Fitting a nanobody to a penicillinase repressor

This site on a penicillinase repressor from Erysipelotrichaceae poses a problem of mixed chemistry. The charged side chains of Lys38, Arg46, Glu55 and Arg68 share it with greasy Ile56, Leu59 and Leu66 and with exposed strand backbone. A binder has to cover the nonpolar parts without stranding the polar ones.

Target sequence: MKVSHLTKRENEIMEIFWQSEKPLSSNDICLEAPHISKNTVQAVIRKLLSMNFIEIAGLGYNKNALTREFSPCISQAEYFDNFLVRDTSFELAANFIRRTEDINELEQLEELIRERKEAL

Starting nanobody: EVQLVESGGGLVQAGGSLRLSCAASGFISSIDDLTWYRQAPGKEREWVAAIVPGGKLLYADSVKGRFTISRDNSKNTVYLQMNSLKPEDTAVYYCNVAKFVDGEVSEQYWGQGTQVTVSS

Predicted structure:
Amino acid sequence: MKVSHLTKRENEIMEIFWQSEKPLSSNDICLEAPHISKNTVQAVIRKLLSMNFIEIAGLGYNKNALTREFSPCISQAEYFDNFLVRDTSFELAANFIRRTEDINELEQLEELIRERKEAL
Amino acid sequence: EVQLVESGGGLVQAGGSLRLSCAASGFISSIDDLTWYRQAPGKEREWVAAIVPGGKLLYADSVKGRFTISRDNSKNTVYLQMNSLKPEDTAVYYCNVAKFVDGEVSEQYWGQGTQVTVSS
Repeated sequence: MKVSHLTKRENEIMEIFWQSEKPLSSNDICLEAPHISKNTVQAVIRKLLSMNFIEIAGLGYNKNALTREFSPCISQAEYFDNFLVRDTSFELAANFIRRTEDINELEQLEELIRERKEAL
Repeated sequence: EVQLVESGGGLVQAGGSLRLSCAASGFISSIDDLTWYRQAPGKEREWVAAIVPGGKLLYADSVKGRFTISRDNSKNTVYLQMNSLKPEDTAVYYCNVAKFVDGEVSEQYWGQGTQVTVSS
């Protein structure tokens, strides 16, 4: 399915969701991004829900009032992959491999490559 | 106005099962949240299972895999099937219908509750 480009403000808010290990409410977003008004956060969340970038993933409380919590439906990697051409995607992967100093990451990538070659 | 009446509570041995029902009088919209809460003596009321817009089901970690929330629109009734019950599930169980605006509760309705007691 086609994925639309995020506006600057939408991307700021999605980055907060992508960096979180837990579902977040609109108030949680406001705490992380105090320069964005609550009305703007709510409008962006409404749009991100309609675009299926986030989903309702929990219930929480804000000052004893029930609030919804949200989580991403699409990873940041999946988002950018929709806009990258094949040659650019290859170059990004190659650059990551050249720069990483974590042998465990290299071993994980090697296993992915092996699995993919076997499925071809 | 929505009126809610819970039923199906009772005394059950640990490991047993109960099915709670919540009969609603009045209109419940497809965009309303349908939630079961519980309150143990000396503790705050906590949500355990919910149906949110789109028909998505949410469960608190303490009940995942043991409780199932469902609804029967023809009977205007919400159910909570509770399996593998534990003494810590002992509580008054409440049915709730909530309306949300931008992720925050704007209206909600509560039932009177039904007691569930799980003996060891």

Numbering runs sequentially along each chain and follows no antibody scheme. Every structure and every effect on binding here comes from computation, not experiment. Each variant is built on the baseline, the best design so far, which at first is the starting nanobody.

Versus the baseline, the D33G+A50T+P53M+E104P variant is predicted to be a far weaker binder. It has no reliable pose. The binder gives up Asp33 and Glu104, which formed salt bridges with the target's Arg68 and Lys38, and Pro53, which rested against Arg68. Those are plausible costs, but no one mutation can be blamed.

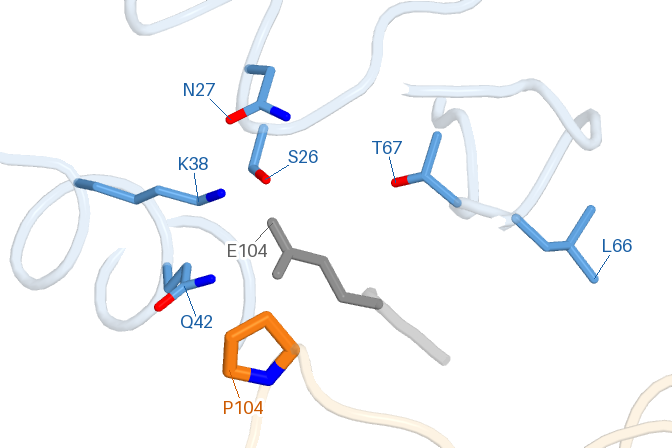
E104P laid onto the earlier pose near target Lys38 and Gln42, with the old side chain gray, the new one orange and target residues blue. In every panel, a dashed line is a polar contact in that particular model; some don't hold up in repeat predictions, and the text doesn't count them.

When P53E+L58K is introduced, predicted binding declines sharply, again without a trustworthy pose. Both mutations put charge where the binder's CDR2 loop made nonpolar contacts, Pro53 with target Arg68 and Leu58 with target Ala57 and Gly58. Burying those charges may be too costly.

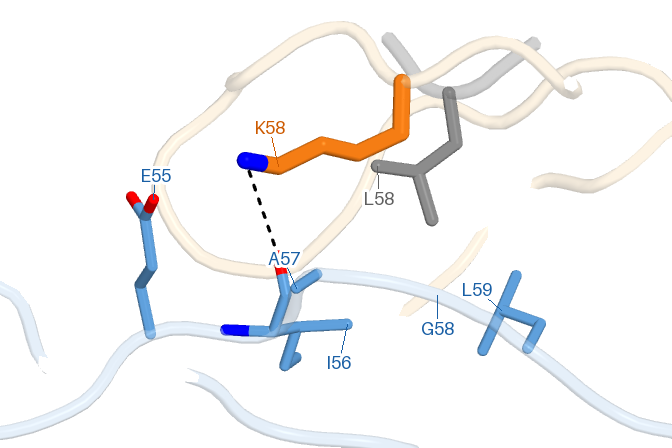
L58K beside the target strand from Glu55 to Leu59.

Our calculations indicate that D33F+K56H+D102Y+E104Y strongly disfavors complex formation. The model cannot place this binder with confidence. Rings replace side chains that paired with the target's Arg68, Glu55, Arg46 and Lys38, and losing those salt bridges together is a likely cause.

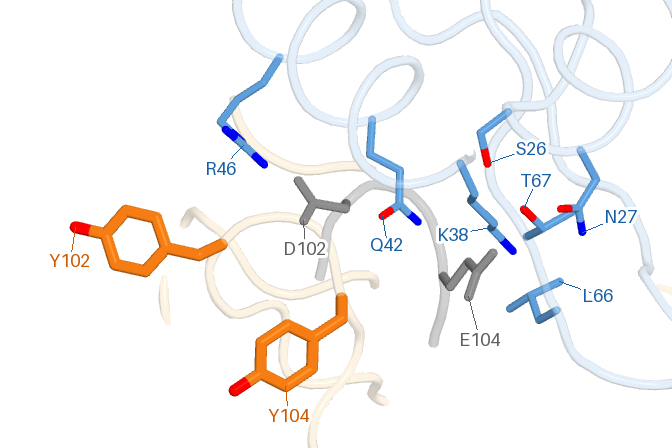
E104Y and D102Y laid onto the earlier pose near target Lys38, Gln42 and Arg46.

Applied to the baseline, V52N+K56Q+L58E+F100G is expected to disfavor binding heavily. No dependable pose emerges. The binder's Val52 and Leu58 covered target Ile56 through Gly58, Lys56 paired with Glu55, and Phe100 lay across Leu66 through Arg68, so much of the original packing surface is gone.

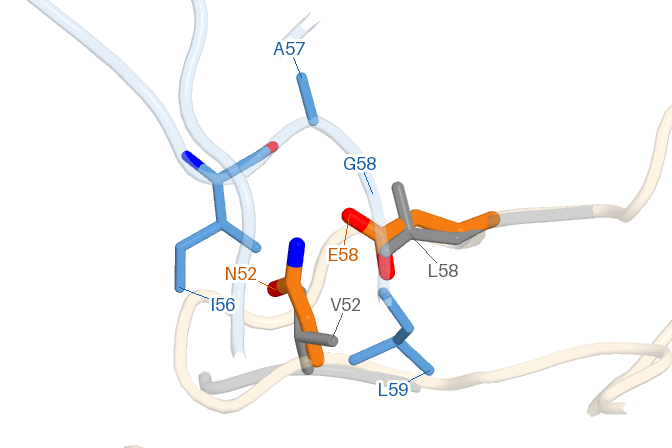
L58E and V52N laid onto the earlier pose beside target Ile56 through Leu59.

Carrying I31D+L58F+F100Y+D102T, the nanobody is predicted to bind more strongly, and this becomes the baseline. Its Phe58 spans target Ile56 through Leu59, further than leucine reached, and Asp31 makes a backbone hydrogen bond to target Arg68, which Ile31 only grazed. Framework Trp47 gains contact with target Tyr61 and Leu66. These gains seem to outweigh Thr102 losing the Arg46 salt bridge and Tyr100 packing only against Arg68.

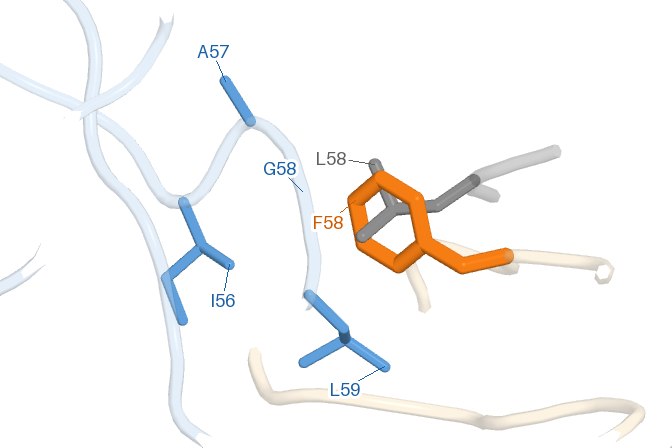
L58F against target Ile56, Ala57, Gly58 and Leu59.

Versus this baseline, V52R+P53I probably binds far more weakly. Its pose is too uncertain to read. The binder's Val52 and Pro53 both sat against target Ile56, and a long, charged arginine plus the loss of proline's rigidity may spoil that fit.

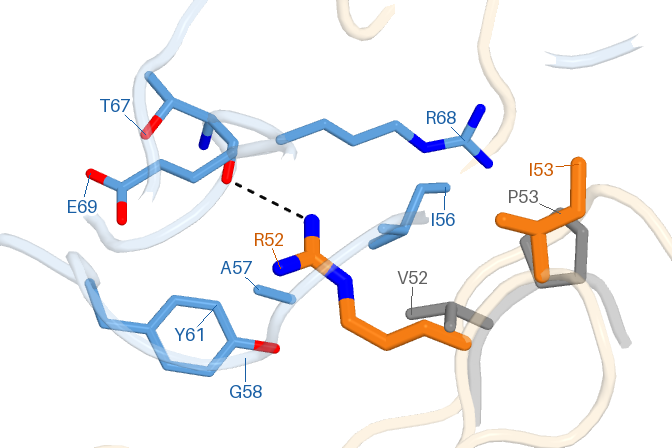
V52R and P53I near target Ile56 and Arg68.

With G55D+F58L+Y100F+T102D introduced, modelled binding declines. The binder's position 55 makes no lasting contact either way, Phe100 still meets target Arg68, and Asp102 does not recover its salt bridge. Leu58 covers only target Ala57 and Gly58, and Trp47 leaves Tyr61 and Leu66, so reduced packing is a likely cost.

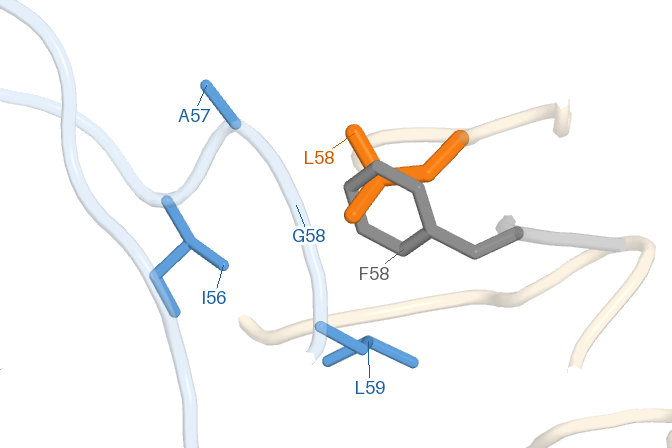
F58L beside target Ile56 through Leu59.

The calculations suggest that K56L+V105D disfavors the complex. The binder's Leu56 touches target Ile56 but cannot replace lysine's salt bridge to Glu55 or its hydrogen bond to the Ile56 backbone. Asp105 loses valine's light contact with target Leu66.

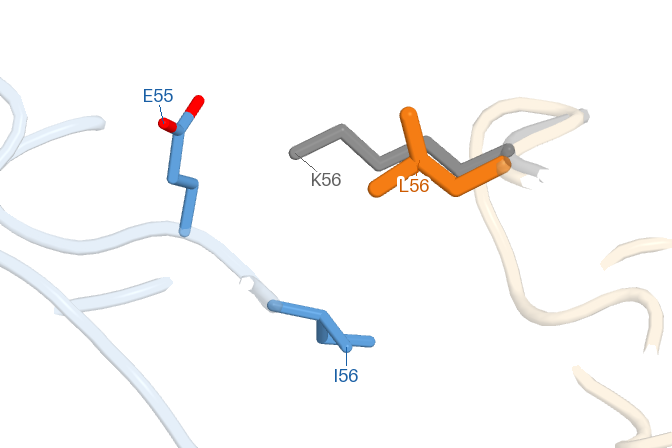
K56L next to target Glu55 and Ile56.

Applied to the baseline, T35S+Y100E is predicted to weaken binding. The binder's Glu100 gains a salt bridge to target Arg46 and still lies against Arg68, while position 35 only brushes Leu66 either way. The new ion pair may not repay the loss of the ring and of Trp47's backbone hydrogen bond to target Tyr61.

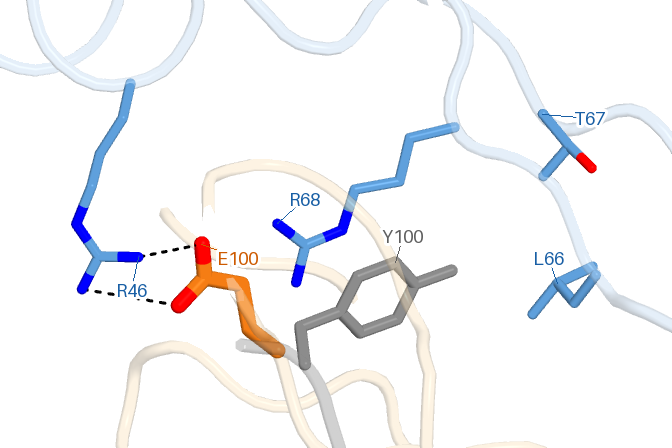
Y100E near target Arg46 and Arg68.

Carrying K56R+Y100S, the nanobody is probably a weaker binder. Its Arg56 keeps lysine's bonds to target Glu55 and Ile56, whereas little Ser100 hardly reaches Arg68. That points to the missing ring, although the mutations are not separated.

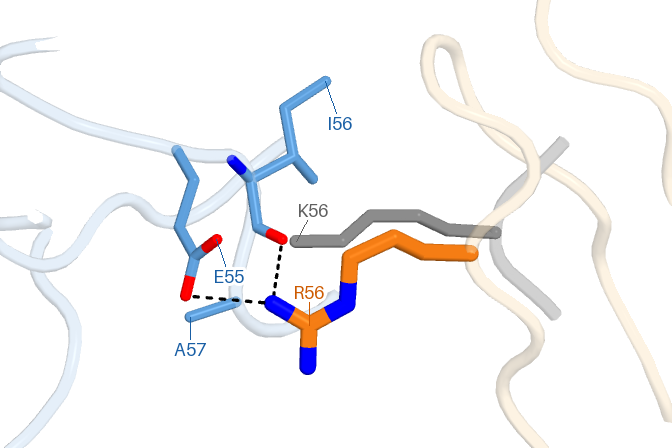
K56R with target Glu55, Ile56 and Ala57.

Versus the baseline, T35D+Y100W is predicted to be much weaker. The binder's Trp100 actually covers more than tyrosine, spanning target Leu66 through Arg68, though Trp47 loses its bond to Tyr61. The contacts do not explain so large a drop, but Asp35 may pay for putting a charge near greasy Leu66.

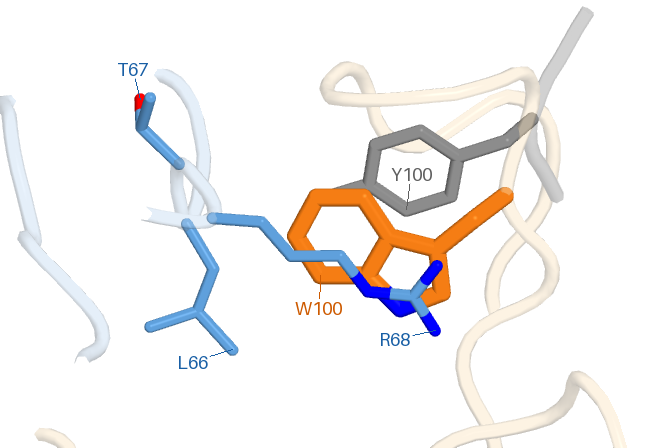
Y100W against target Leu66, Thr67 and Arg68.

When D33L+F58L is introduced, computed binding falls. The binder's Leu33 trades the Arg68 salt bridge for packing against target Leu59 and Leu66, and Asp31, Pro53 and Tyr100 lose their hold on Arg68 too. Leu58 no longer reaches target Ile56.

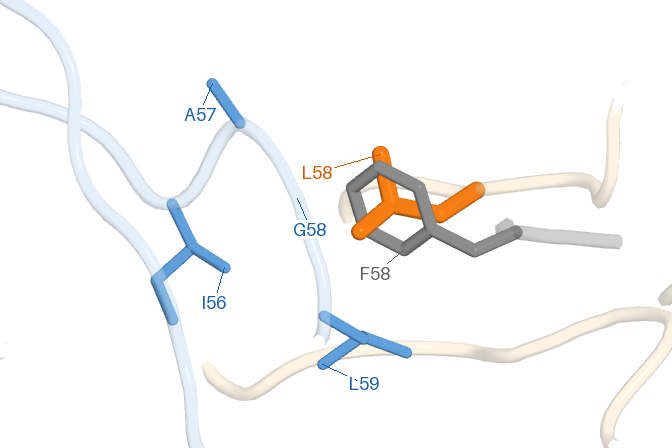
F58L alongside target Ile56 through Leu59.

Our calculations indicate that G103D+E104Q favors complex formation, and it becomes the baseline. The binder's Gly103 had no stable contact, but Asp103 hydrogen-bonds to target Ser26, Gln42 and Thr67, nestles against Phe70 and pairs backbones with Arg68. Gln104 gives up glutamate's hydrogen bond to Gln42, while Tyr100 gains one to the Leu66 backbone. A short carboxylate among hydrogen-bond donors is the likely benefit, though it is not tested alone.

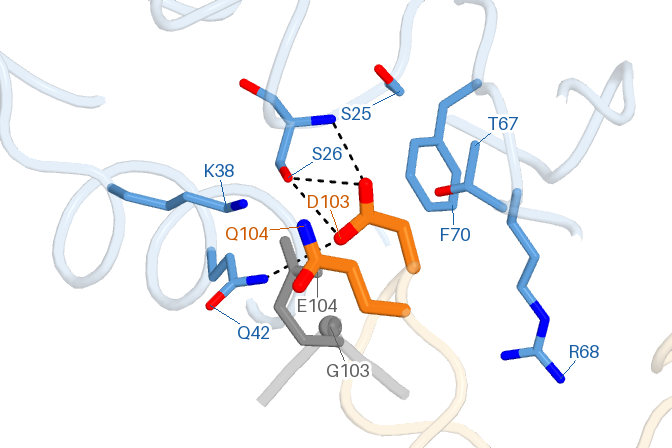
G103D and E104Q among target Ser26, Lys38, Gln42, Thr67, Arg68 and Phe70.

Applied to the new baseline, D33W strongly disfavors predicted binding. The binder's Trp33 lies against target Leu59, Leu66 and Arg68, but the salt bridge and Asp31's bond to Arg68 both vanish. Extra nonpolar contact appears to be a poor substitute for a polar partner to this arginine.

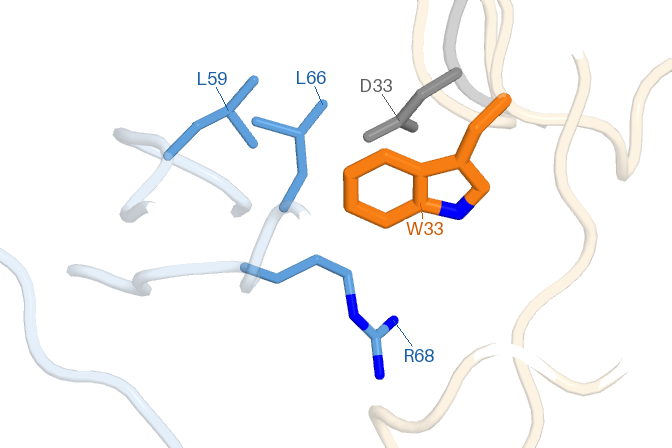
D33W with target Leu59, Leu66 and Arg68.

Carrying A50R+F58W+Y100F+V105S, the nanobody is expected to bind far more weakly. It finds no convincing pose. Arg50 may crowd target Leu59, which alanine just touched, and Trp58 may be too large for the strand. The binder also loses Tyr100's hydroxyl and the Val105 side chain that met target Ala65.

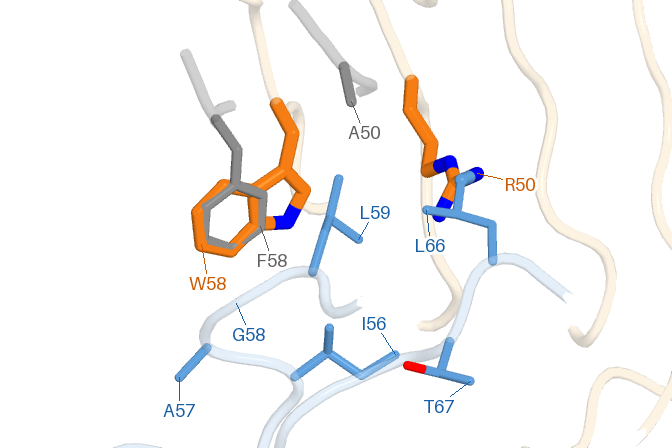
F58W and A50R near target Ile56 through Leu59 and Leu66.

Versus the baseline, D31Y+D33L+Y100N+V105Y is probably far weaker. The binder's Tyr31, Asn100 and Tyr105 make no lasting contact, and Leu33 only skims target Leu66. Positions 31, 33 and 100 all held Arg68, so that cluster is largely dismantled.

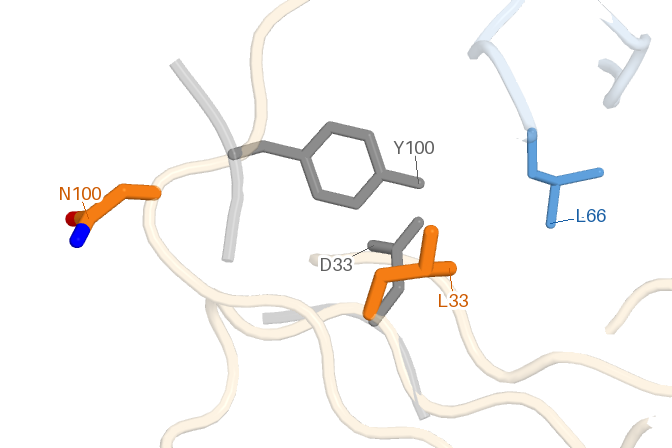
Y100N and D33L near target Leu66, with the old binder laid onto the new pose.

When F58L is introduced alone, predicted binding declines. The binder's Leu58 packs only against target Ala57, and Trp47 again leaves Tyr61 and Leu66. This isolates the value of phenylalanine, whose flat ring probably suits a strand left open by tiny Ala57 and Gly58.

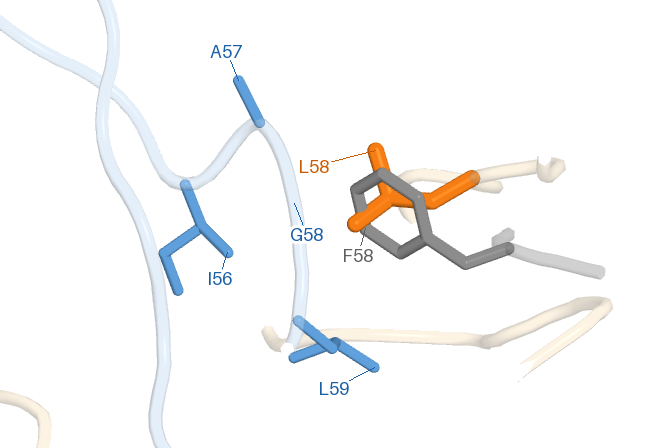
F58L over target Ile56, Ala57, Gly58 and Leu59.

The calculations indicate that V52T+P53N+K56F+Y100R strongly disfavors the complex. The binder's Arg100 keeps the bond to the target's Leu66 backbone but brings positive charge close to Arg68. Phe56 loses the Glu55 salt bridge, Thr52 shifts from target Ile56 to Leu59, and Asn53 leaves Arg68. Repulsion and lost pairing may both contribute.

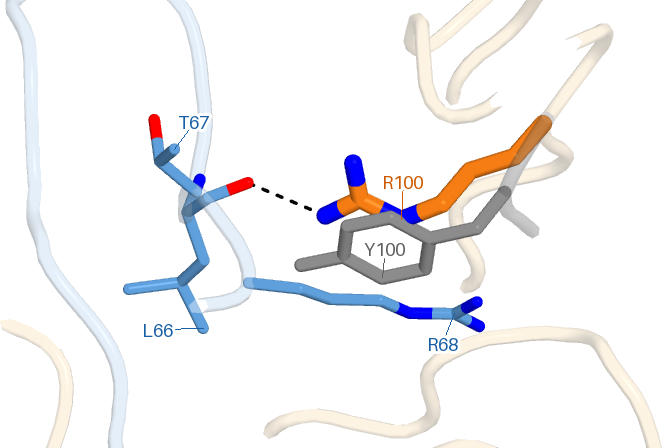
Y100R beside target Leu66, Thr67 and Arg68.

Applied to the baseline, D33S is predicted to favor binding, and it is kept. The binder's Ser33 replaces the salt bridge to target Arg68 with a hydrogen bond. Framework Tyr37 and Arg45 pick up target Tyr61, while Trp47 and Asp103 lose bonds to Tyr61 and Thr67, respectively. The contacts do not fully explain the gain, but serine may satisfy the arginine at a lower cost of shedding water, while leucine and tryptophan offer it no such bond.

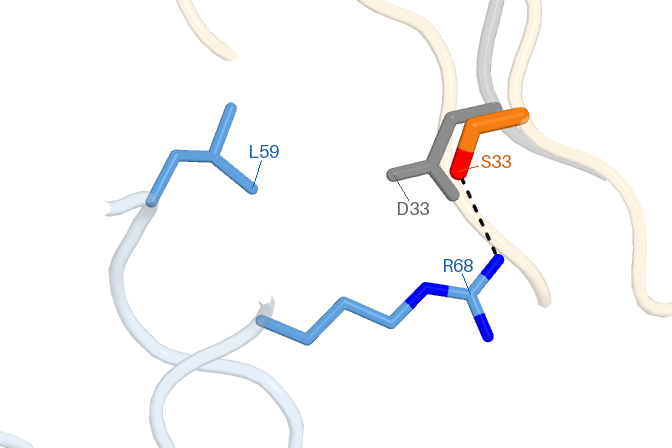
D33S near target Leu59 and Arg68.

The best design overall carries I31D+D33S+L58F+F100Y+D102T+G103D+E104Q. It has a confidently modelled interface and is predicted to bind far better than the starting nanobody.

Final nanobody: EVQLVESGGGLVQAGGSLRLSCAASGFISSDDSLTWYRQAPGKEREWVAAIVPGGKLFYADSVKGRFTISRDNSKNTVYLQMNSLKPEDTAVYYCNVAKYVTDQVSEQYWGQGTQVTVSS

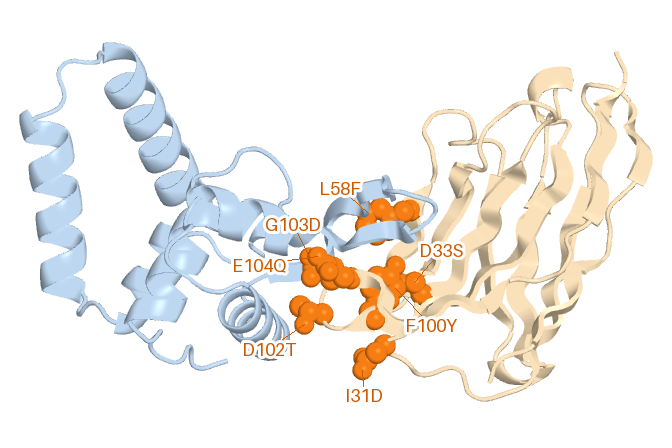
The final complex, with the target pale blue, the binder pale orange and side chains that differ from the start as orange spheres.

The predictions favor a binder that surrounds the target's Arg68, with a small hydrogen-bonding side chain at position 33, a backbone bond from Asp31, and packing from Pro53 and Tyr100. Along the target strand from Glu55 to Leu59, they favor a positive charge at binder position 56, compact valine at 52 and phenylalanine at 58, with framework Tyr37 and Trp47 covering target Tyr61 and Leu66. In CDR3, they favor Asp103 reaching target Ser26 and Gln42, flanked by neutral, polar Thr102 and Gln104 facing Arg46 and Lys38. The clearest things to avoid are a bulky nonpolar residue at 33 and shrinking Phe58 to leucine. Evidence from combined mutations also argues against new charges in the CDR2 packing surface, removing the charge at 56, and replacing Tyr100 with a small or charged residue.